The starting design is an 84-residue minibinder modelled against a DUF7344 domain-containing protein from Haladaptatus.

Starting design: PPDWDRLFDERVRELMAELKEPEFRAIAELGVRILREGEARGPERLAYLAQLIALAAPSQKDPEVKRRLEEKTRRTRERVRRLA

Target: MSRGTVGSVLASLPERRNRYVLYSLACHAETAPIELEVLVRDVAAWERNETTASVSDDAFETVLEDLSQTRLPTLSYRGLVEFDPLSGLVGRPSYSTLANVLLDWLARIELASRF

Predicted starting complex, target first:
Amino acid sequence: MSRGTVGSVLASLPERRNRYVLYSLACHAETAPIELEVLVRDVAAWERNETTASVSDDAFETVLEDLSQTRLPTLSYRGLVEFDPLSGLVGRPSYSTLANVLLDWLARIELASRF
Amino acid sequence: PPDWDRLFDERVRELMAELKEPEFRAIAELGVRILREGEARGPERLAYLAQLIALAAPSQKDPEVKRRLEEKTRRTRERVRRLA
Repeated sequence: MSRGTVGSVLASLPERRNRYVLYSLACHAETAPIELEVLVRDVAAWERNETTASVSDDAFETVLEDLSQTRLPTLSYRGLVEFDPLSGLVGRPSYSTLANVLLDWLARIELASRF
Repeated sequence: PPDWDRLFDERVRELMAELKEPEFRAIAELGVRILREGEARGPERLAYLAQLIALAAPSQKDPEVKRRLEEKTRRTRERVRRLA
């Protein structure tokens, strides 16, 4: 089944939290799959312009609930993540070279502009 | 004082003129929107735009487009350094 590689990425990117999920997986690509809590801490930290060490329990739990209940299942259906809710692991499927380049380009700009 | 907003818009227009592939254009437009909606202003925002242009250059297949993007990056950074 052809999962929309570049097309699915482009369709998902207008939503800020979707971008941060994809950025976190790209940043950790060499250690993938990652634990859900690593992803949650990255997203919560970036949304709040904080370090991952500074993320409050309330922020962590709010983002965890959104990602685990709705967002990761939806992104998984679109072929953009590999989410195993039983193990709590989030994997990164293969992206086309172009999709990887475009995502890396955006991540560097969006995450750098915060500092 | 420099018109940083006008210079920003001019550099965006120049970037879009160089990007031939629709996917690169779509992502560049999103990156520009992120910068416009973010907190950076004036010379700081222009410096981030220079970084956006710099990051586009390695992915370009046409070496002349790559060279022009690299030159545009350098000129934009020089303007920030001289006028800020």

The binder lays its second and third helices against a largely hydrophobic, helical surface. From helix 2, Glu23 meets target Val6, while Phe24, Ile27 and Leu30 cover target leucines 10, 13, 98, 102 and 106. Binder Ile34 lies against target Arg19, Leu106 and Glu110. From helix 3, Tyr48, Gln51, Leu52, Leu55 and Ala56 line the target stretch from Trp105 to Ser113. All structures and binding effects here come from computation, not measurement.

Round 1 tests p.Ile27Arg, and the variant is inferior to the starting design by the score. Binder Ile27 rests on target Leu10 and Leu102, whereas the arginine variant cannot be placed reliably. A charged group is probably costly to bury among these leucines.

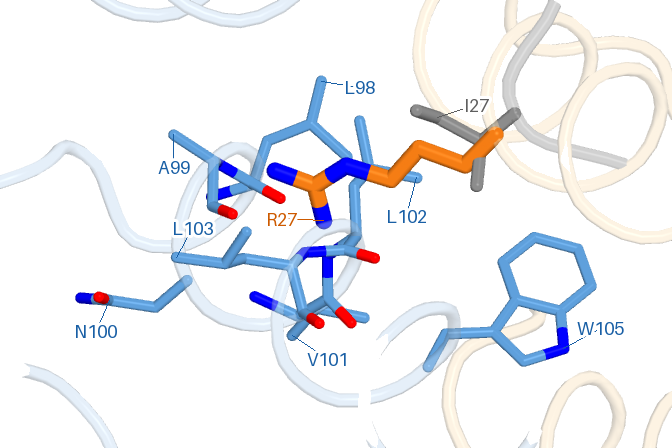
The p.Ile27Arg variant is laid onto the earlier pose, with the old side chain gray, the new one orange and target residues, including Leu98 and Leu102, blue. These views use one predicted model apiece and draw its polar contacts as dashes; the description keeps to bonds found in a majority of the models.

Round 2, p.Phe24Asp + p.Ile34Arg, gives a design predicted to bind more weakly. Charges replace two hydrophobic side chains of helix 2, one on target Leu98 and Leu102, the other on target Arg19, Leu106 and Glu110. No dependable pose results, and the two effects cannot be separated. The starting design remains the current lead.

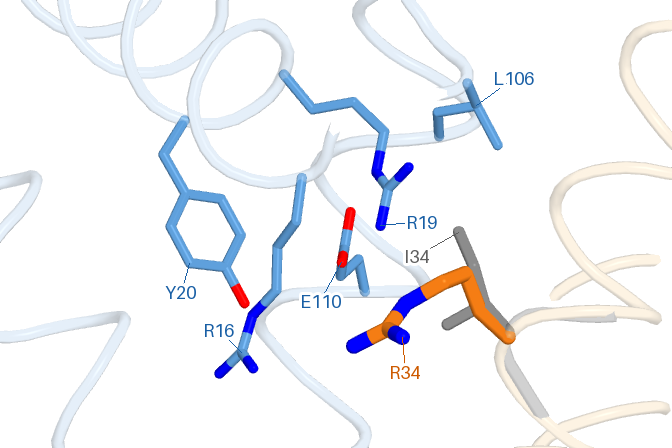
The p.Ile34Arg substitution is overlaid on the earlier pose beside target Arg19, Leu106 and Glu110.

With p.Leu30Glu in round 3, the modelled interface deteriorates. Binder Leu30 sits against target Leu13 and Leu106, and with glutamate the docking becomes uncertain. The carboxylate would likely have to shed water against these nonpolar partners.

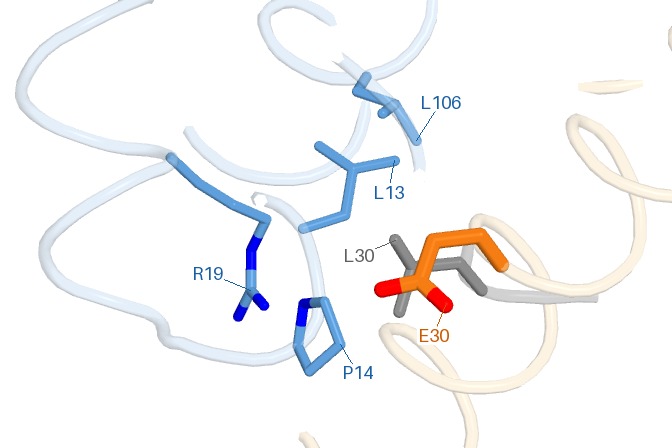
The p.Leu30Glu site appears with target Leu13, Pro14, Arg19 and Leu106.

Round 4 introduces p.Ser59Phe, and the modelled interaction gets much stronger. The serine on helix 3 only grazes target Val101, but the phenylalanine lies against target Leu98. The binder shifts, bringing its Ile27, Leu35 and Leu55 onto target Leu98, Trp105 and Val101, respectively. The gain plausibly reflects both burial of the ring and this broader seating. The variant becomes the current lead.

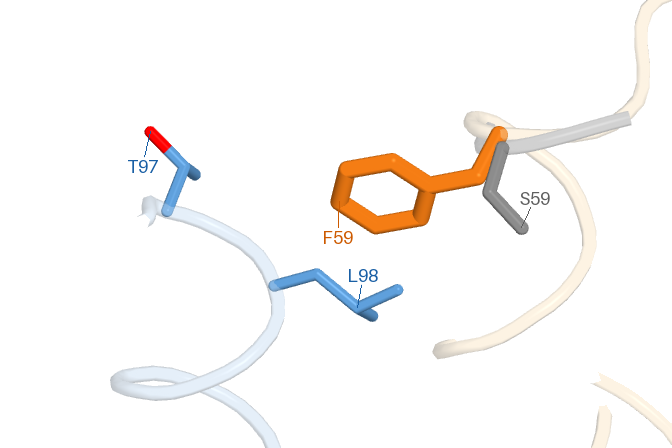
The p.Ser59Phe site is shown by target Thr97 and Leu98, with the old binder laid onto the new pose.

Round 5, p.Ala26Met, is far inferior to the current lead by the score. Either side chain at this helix 2 position merely brushes target Leu10. Binder Phe59 gains target Val101, but binder Ile27 and Leu35 lose target Leu98 and Trp105, respectively. Those losses may matter, as the local contacts do not explain so large a drop.

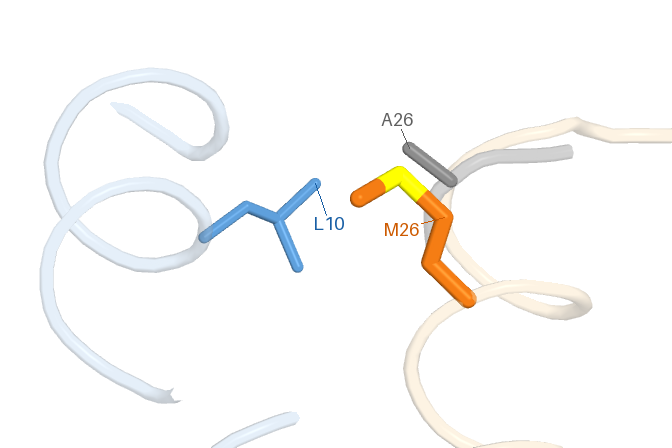
The p.Ala26Met site is drawn next to target Leu10.

In round 6, p.Ala54Ser + p.Phe59Leu is expected to be a weaker binder. Position 54 on helix 3 has no lasting target contact either way. Binder residue 59 trades target Leu98 for Val101 and Trp105 as the pose moves. Binder Leu30 reaches target Arg19, but Ile27 and Leu35 give up the contacts acquired in round 4. Loss of the ring is a plausible cause, though the serine could also destabilize the helix.

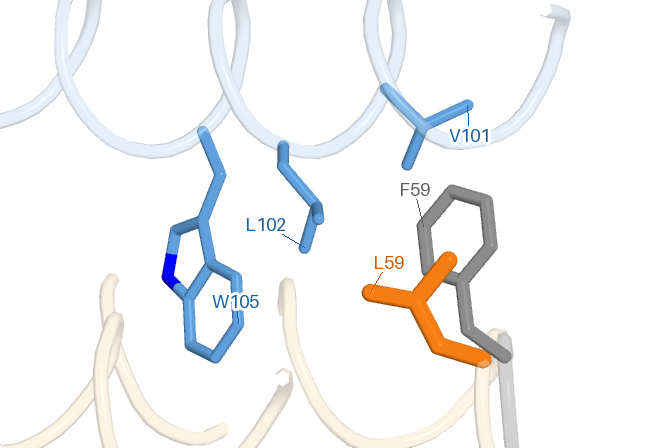
The p.Phe59Leu site appears with target Val101, Leu102 and Trp105, the old binder overlaid on the new pose.

Round 7 combines p.Leu30Phe + p.Ile34Arg, and the modelled interface improves. On helix 2, Leu30 touches only target Leu13 in the current lead, while Phe30 spans target Leu10, Leu13, Arg19 and Leu106. Binder Arg34 stays against target Arg19 and Leu106 and forms a salt bridge with target Glu110, which may offset the nearby positive charge of Arg19. Binder Glu39 gains a hydrogen bond to target Ser113. Binder Arg33 loses one to the backbone of target Pro14, but also escapes the like charge of Arg19. Both substitutions are carried forward, and neither can take sole credit.

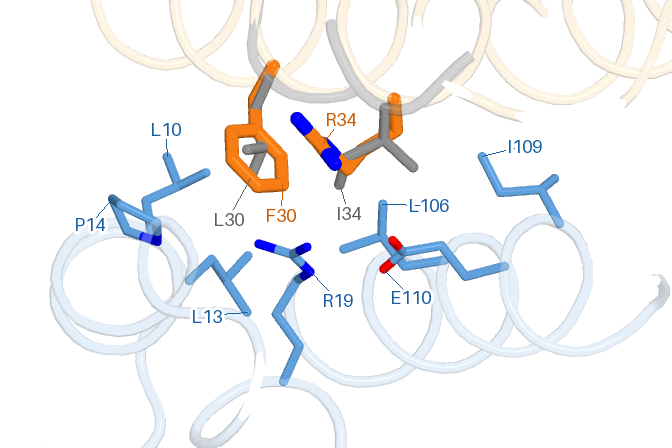
The p.Leu30Phe + p.Ile34Arg pair is shown among target Leu10, Leu13, Arg19, Leu106 and Glu110.

Round 8 tests p.Arg34Glu, and the modelled interaction gets much weaker. The variant has no trustworthy pose. Reversing the charge removes the binder's salt bridge partner for target Glu110 and probably brings repulsion, which target Arg19 apparently cannot offset.

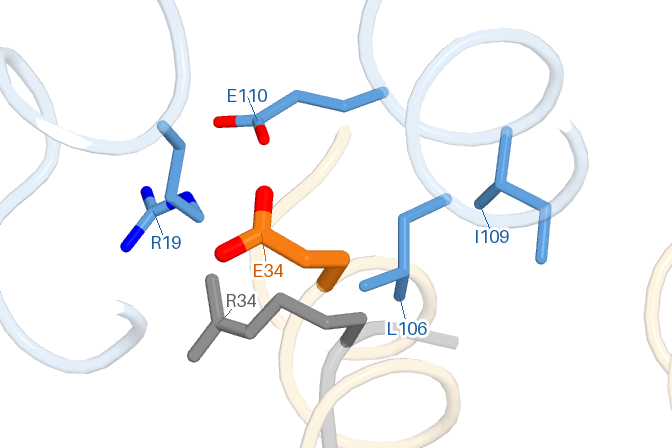
The p.Arg34Glu site appears with target Arg19, Leu106, Ile109 and Glu110.

With p.Leu55Met in round 9, the score is essentially unchanged. Leu55 on helix 3 contacts target Val101 and Trp105, and methionine adds target Leu98 and Leu102. The cost of ordering a more flexible chain may cancel the wider reach. The current lead keeps leucine.

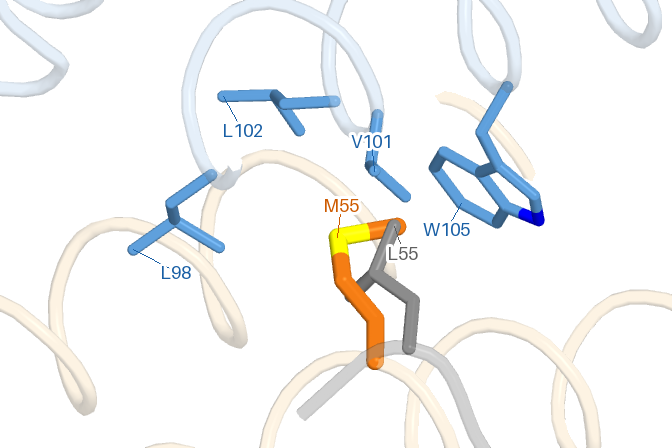
The p.Leu55Met site is drawn with target Leu98, Val101, Leu102 and Trp105.

Round 10, p.Arg34Trp, is predicted to bind far more weakly. The indole spreads over target Arg19, Trp105, Leu106, Ile109 and Glu110 but cannot form the salt bridge. Although binder Glu23 gains target Leu98, binder Leu35 leaves target Ile109, and the hydrogen bonds from binder Glu39 and Gln51 to target Ser113 and Arg108 disappear. Bulk here seems to disturb the neighbours without replacing the charge pair.

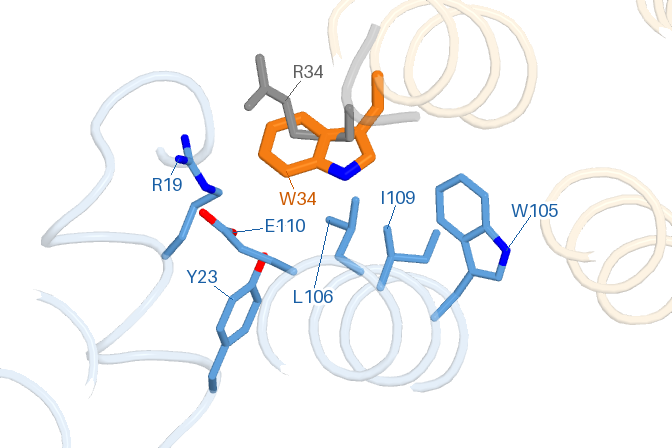
The p.Arg34Trp site is shown with target Arg19, Trp105, Leu106, Ile109 and Glu110.

In round 11, p.Gln51Met is inferior by the score. Gln51 on helix 3 leans on target Trp105 and hydrogen bonds to target Arg108. Methionine touches both but makes no such bond, suggesting that the polar amide is useful here.

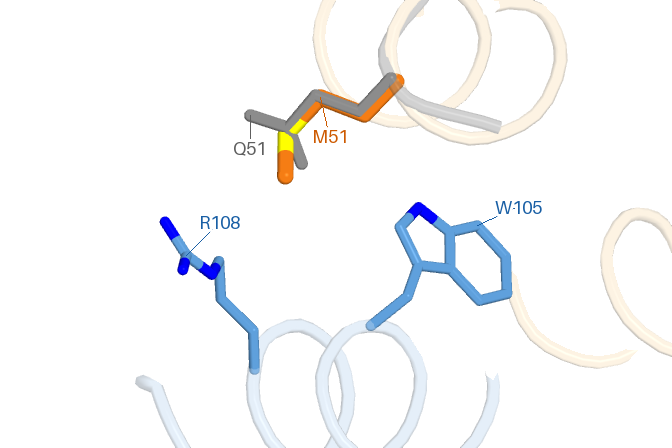
The p.Gln51Met site appears beside target Trp105 and Arg108.

Round 12 introduces p.Phe24His, and the modelled interface deteriorates sharply. Binder Phe24 sits on target Leu98, which histidine scarcely reaches, and binder Gln51 loses its hydrogen bond to target Arg108. A smaller, more polar ring is probably a poor cover for this leucine.

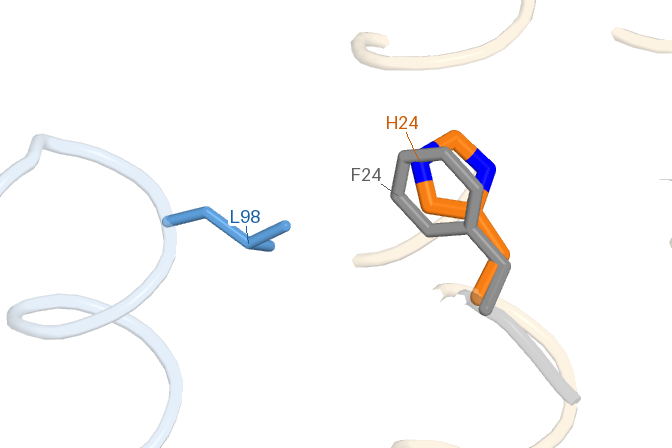
The p.Phe24His site is drawn with target Leu98.

Round 13, p.Gln51Phe, is expected to be a much weaker binder. Phenylalanine cannot reproduce the glutamine's hydrogen bond to target Arg108, and its rigid ring may crowd target Trp105. With no reliable pose, that reading is tentative.

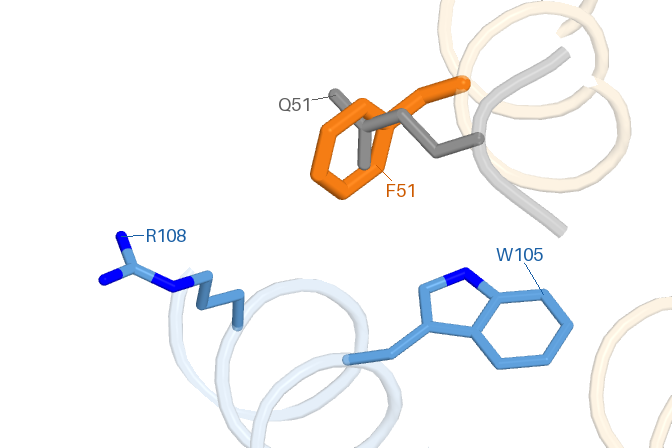
The p.Gln51Phe site is shown with target Trp105 and Arg108.

With p.Leu52Met + p.Phe59Leu in round 14, the modelled interaction gets far weaker. Binder residue 52 stays on target Trp105, while residue 59 keeps target Leu98 and exchanges Thr97 for Val101. Binder Arg34 comes off target Arg19, and binder Gln51 no longer bonds to target Arg108. Together with round 6, this suggests a preference for the ring at 59, although leucine is not tested alone in either.

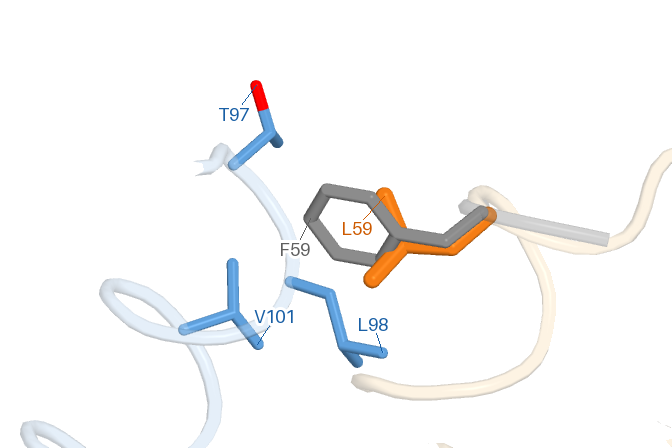
The p.Phe59Leu site appears with target Thr97, Leu98 and Val101, the old binder laid onto the new pose.

Round 15 tests p.Ala56Leu, which is predicted to bind more tightly. In the current lead, Ala56 on helix 3 has no consistent target contact, and leucine only skims target Leu98. Binder Arg34 also settles against target Glu110. These small changes do not fully explain the gain, though leucine may fill space that steadies the helices. The substitution is carried forward.

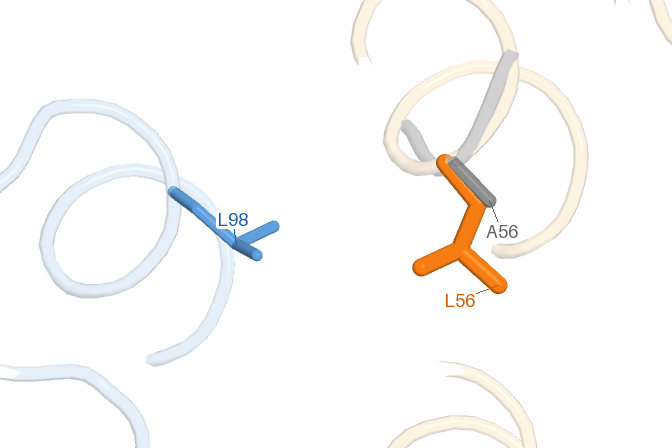
The p.Ala56Leu site is drawn near target Leu98.

In round 16, p.Leu56Trp is inferior to the current lead by the score. Tryptophan makes fuller contact with target Leu98, but binder Arg34 loses its packing against target Glu110, and binder Gln51 loses both packing and a hydrogen bond with target Trp105. The indole may be too large to fit without disturbing the rest of the interface.

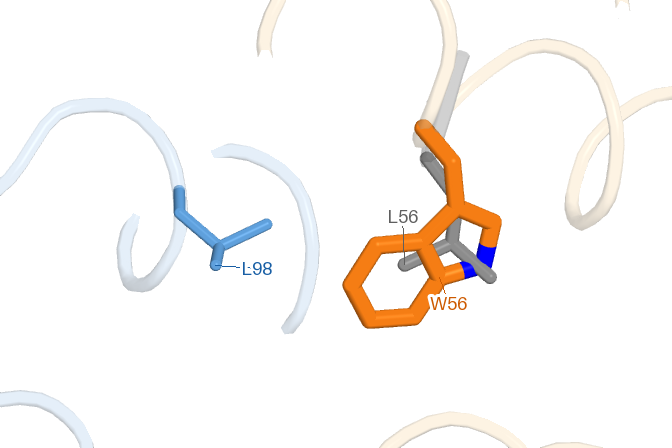
The p.Leu56Trp site is shown beside target Leu98.

The best design overall is that of round 15, which carries p.Leu30Phe + p.Ile34Arg + p.Ala56Leu + p.Ser59Phe. It is far superior to the starting design by the score, and its interface is predicted with confidence.

Final design: PPDWDRLFDERVRELMAELKEPEFRAIAEFGVRRLREGEARGPERLAYLAQLIALLAPFQKDPEVKRRLEEKTRRTRERVRRLA

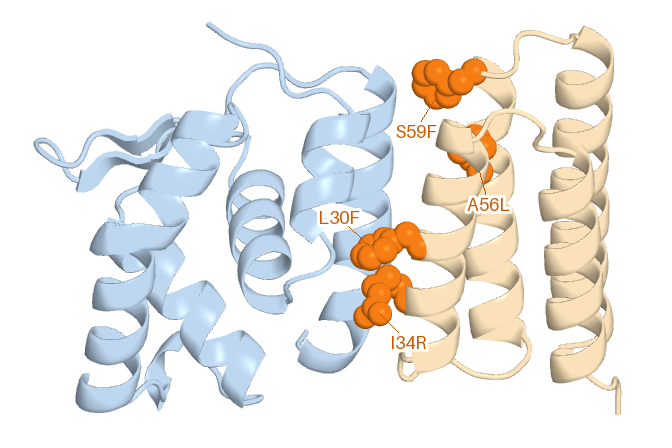
The whole final complex shows the target in pale blue and the binder in pale orange, with side chains that differ from the start as orange spheres.

Against this target, the predictions favor a broad hydrophobic face with a few well-placed polar groups. On binder helix 2, Phe24, Ile27 and Phe30 cover the target's leucine cluster. On helix 3, Phe59 meets target Thr97 and Leu98, and its introduction gives the one large gain traceable to a single substitution. Binder Leu35, Tyr48, Leu52 and Leu55 gather around target Trp105 and its neighbours Val101 and Ile109. Methionine serves about as well as leucine at binder position 55, while position 56 prefers leucine to alanine or tryptophan.

Among polar contacts, the models favor arginine at binder position 34, paired with target Glu110, and glutamine at 51, which hydrogen bonds to target Arg108 or, in the final design, Trp105. Binder Glu39 adds a bond from a loop to target Ser113. The predictions disfavor burying charge at binder positions 27 and 30, as well as histidine at 24, methionine at 26, glutamate or tryptophan at 34, and hydrophobic replacements at 51. They also warn against a larger side chain that touches more of the target at the expense of a salt bridge or hydrogen bond.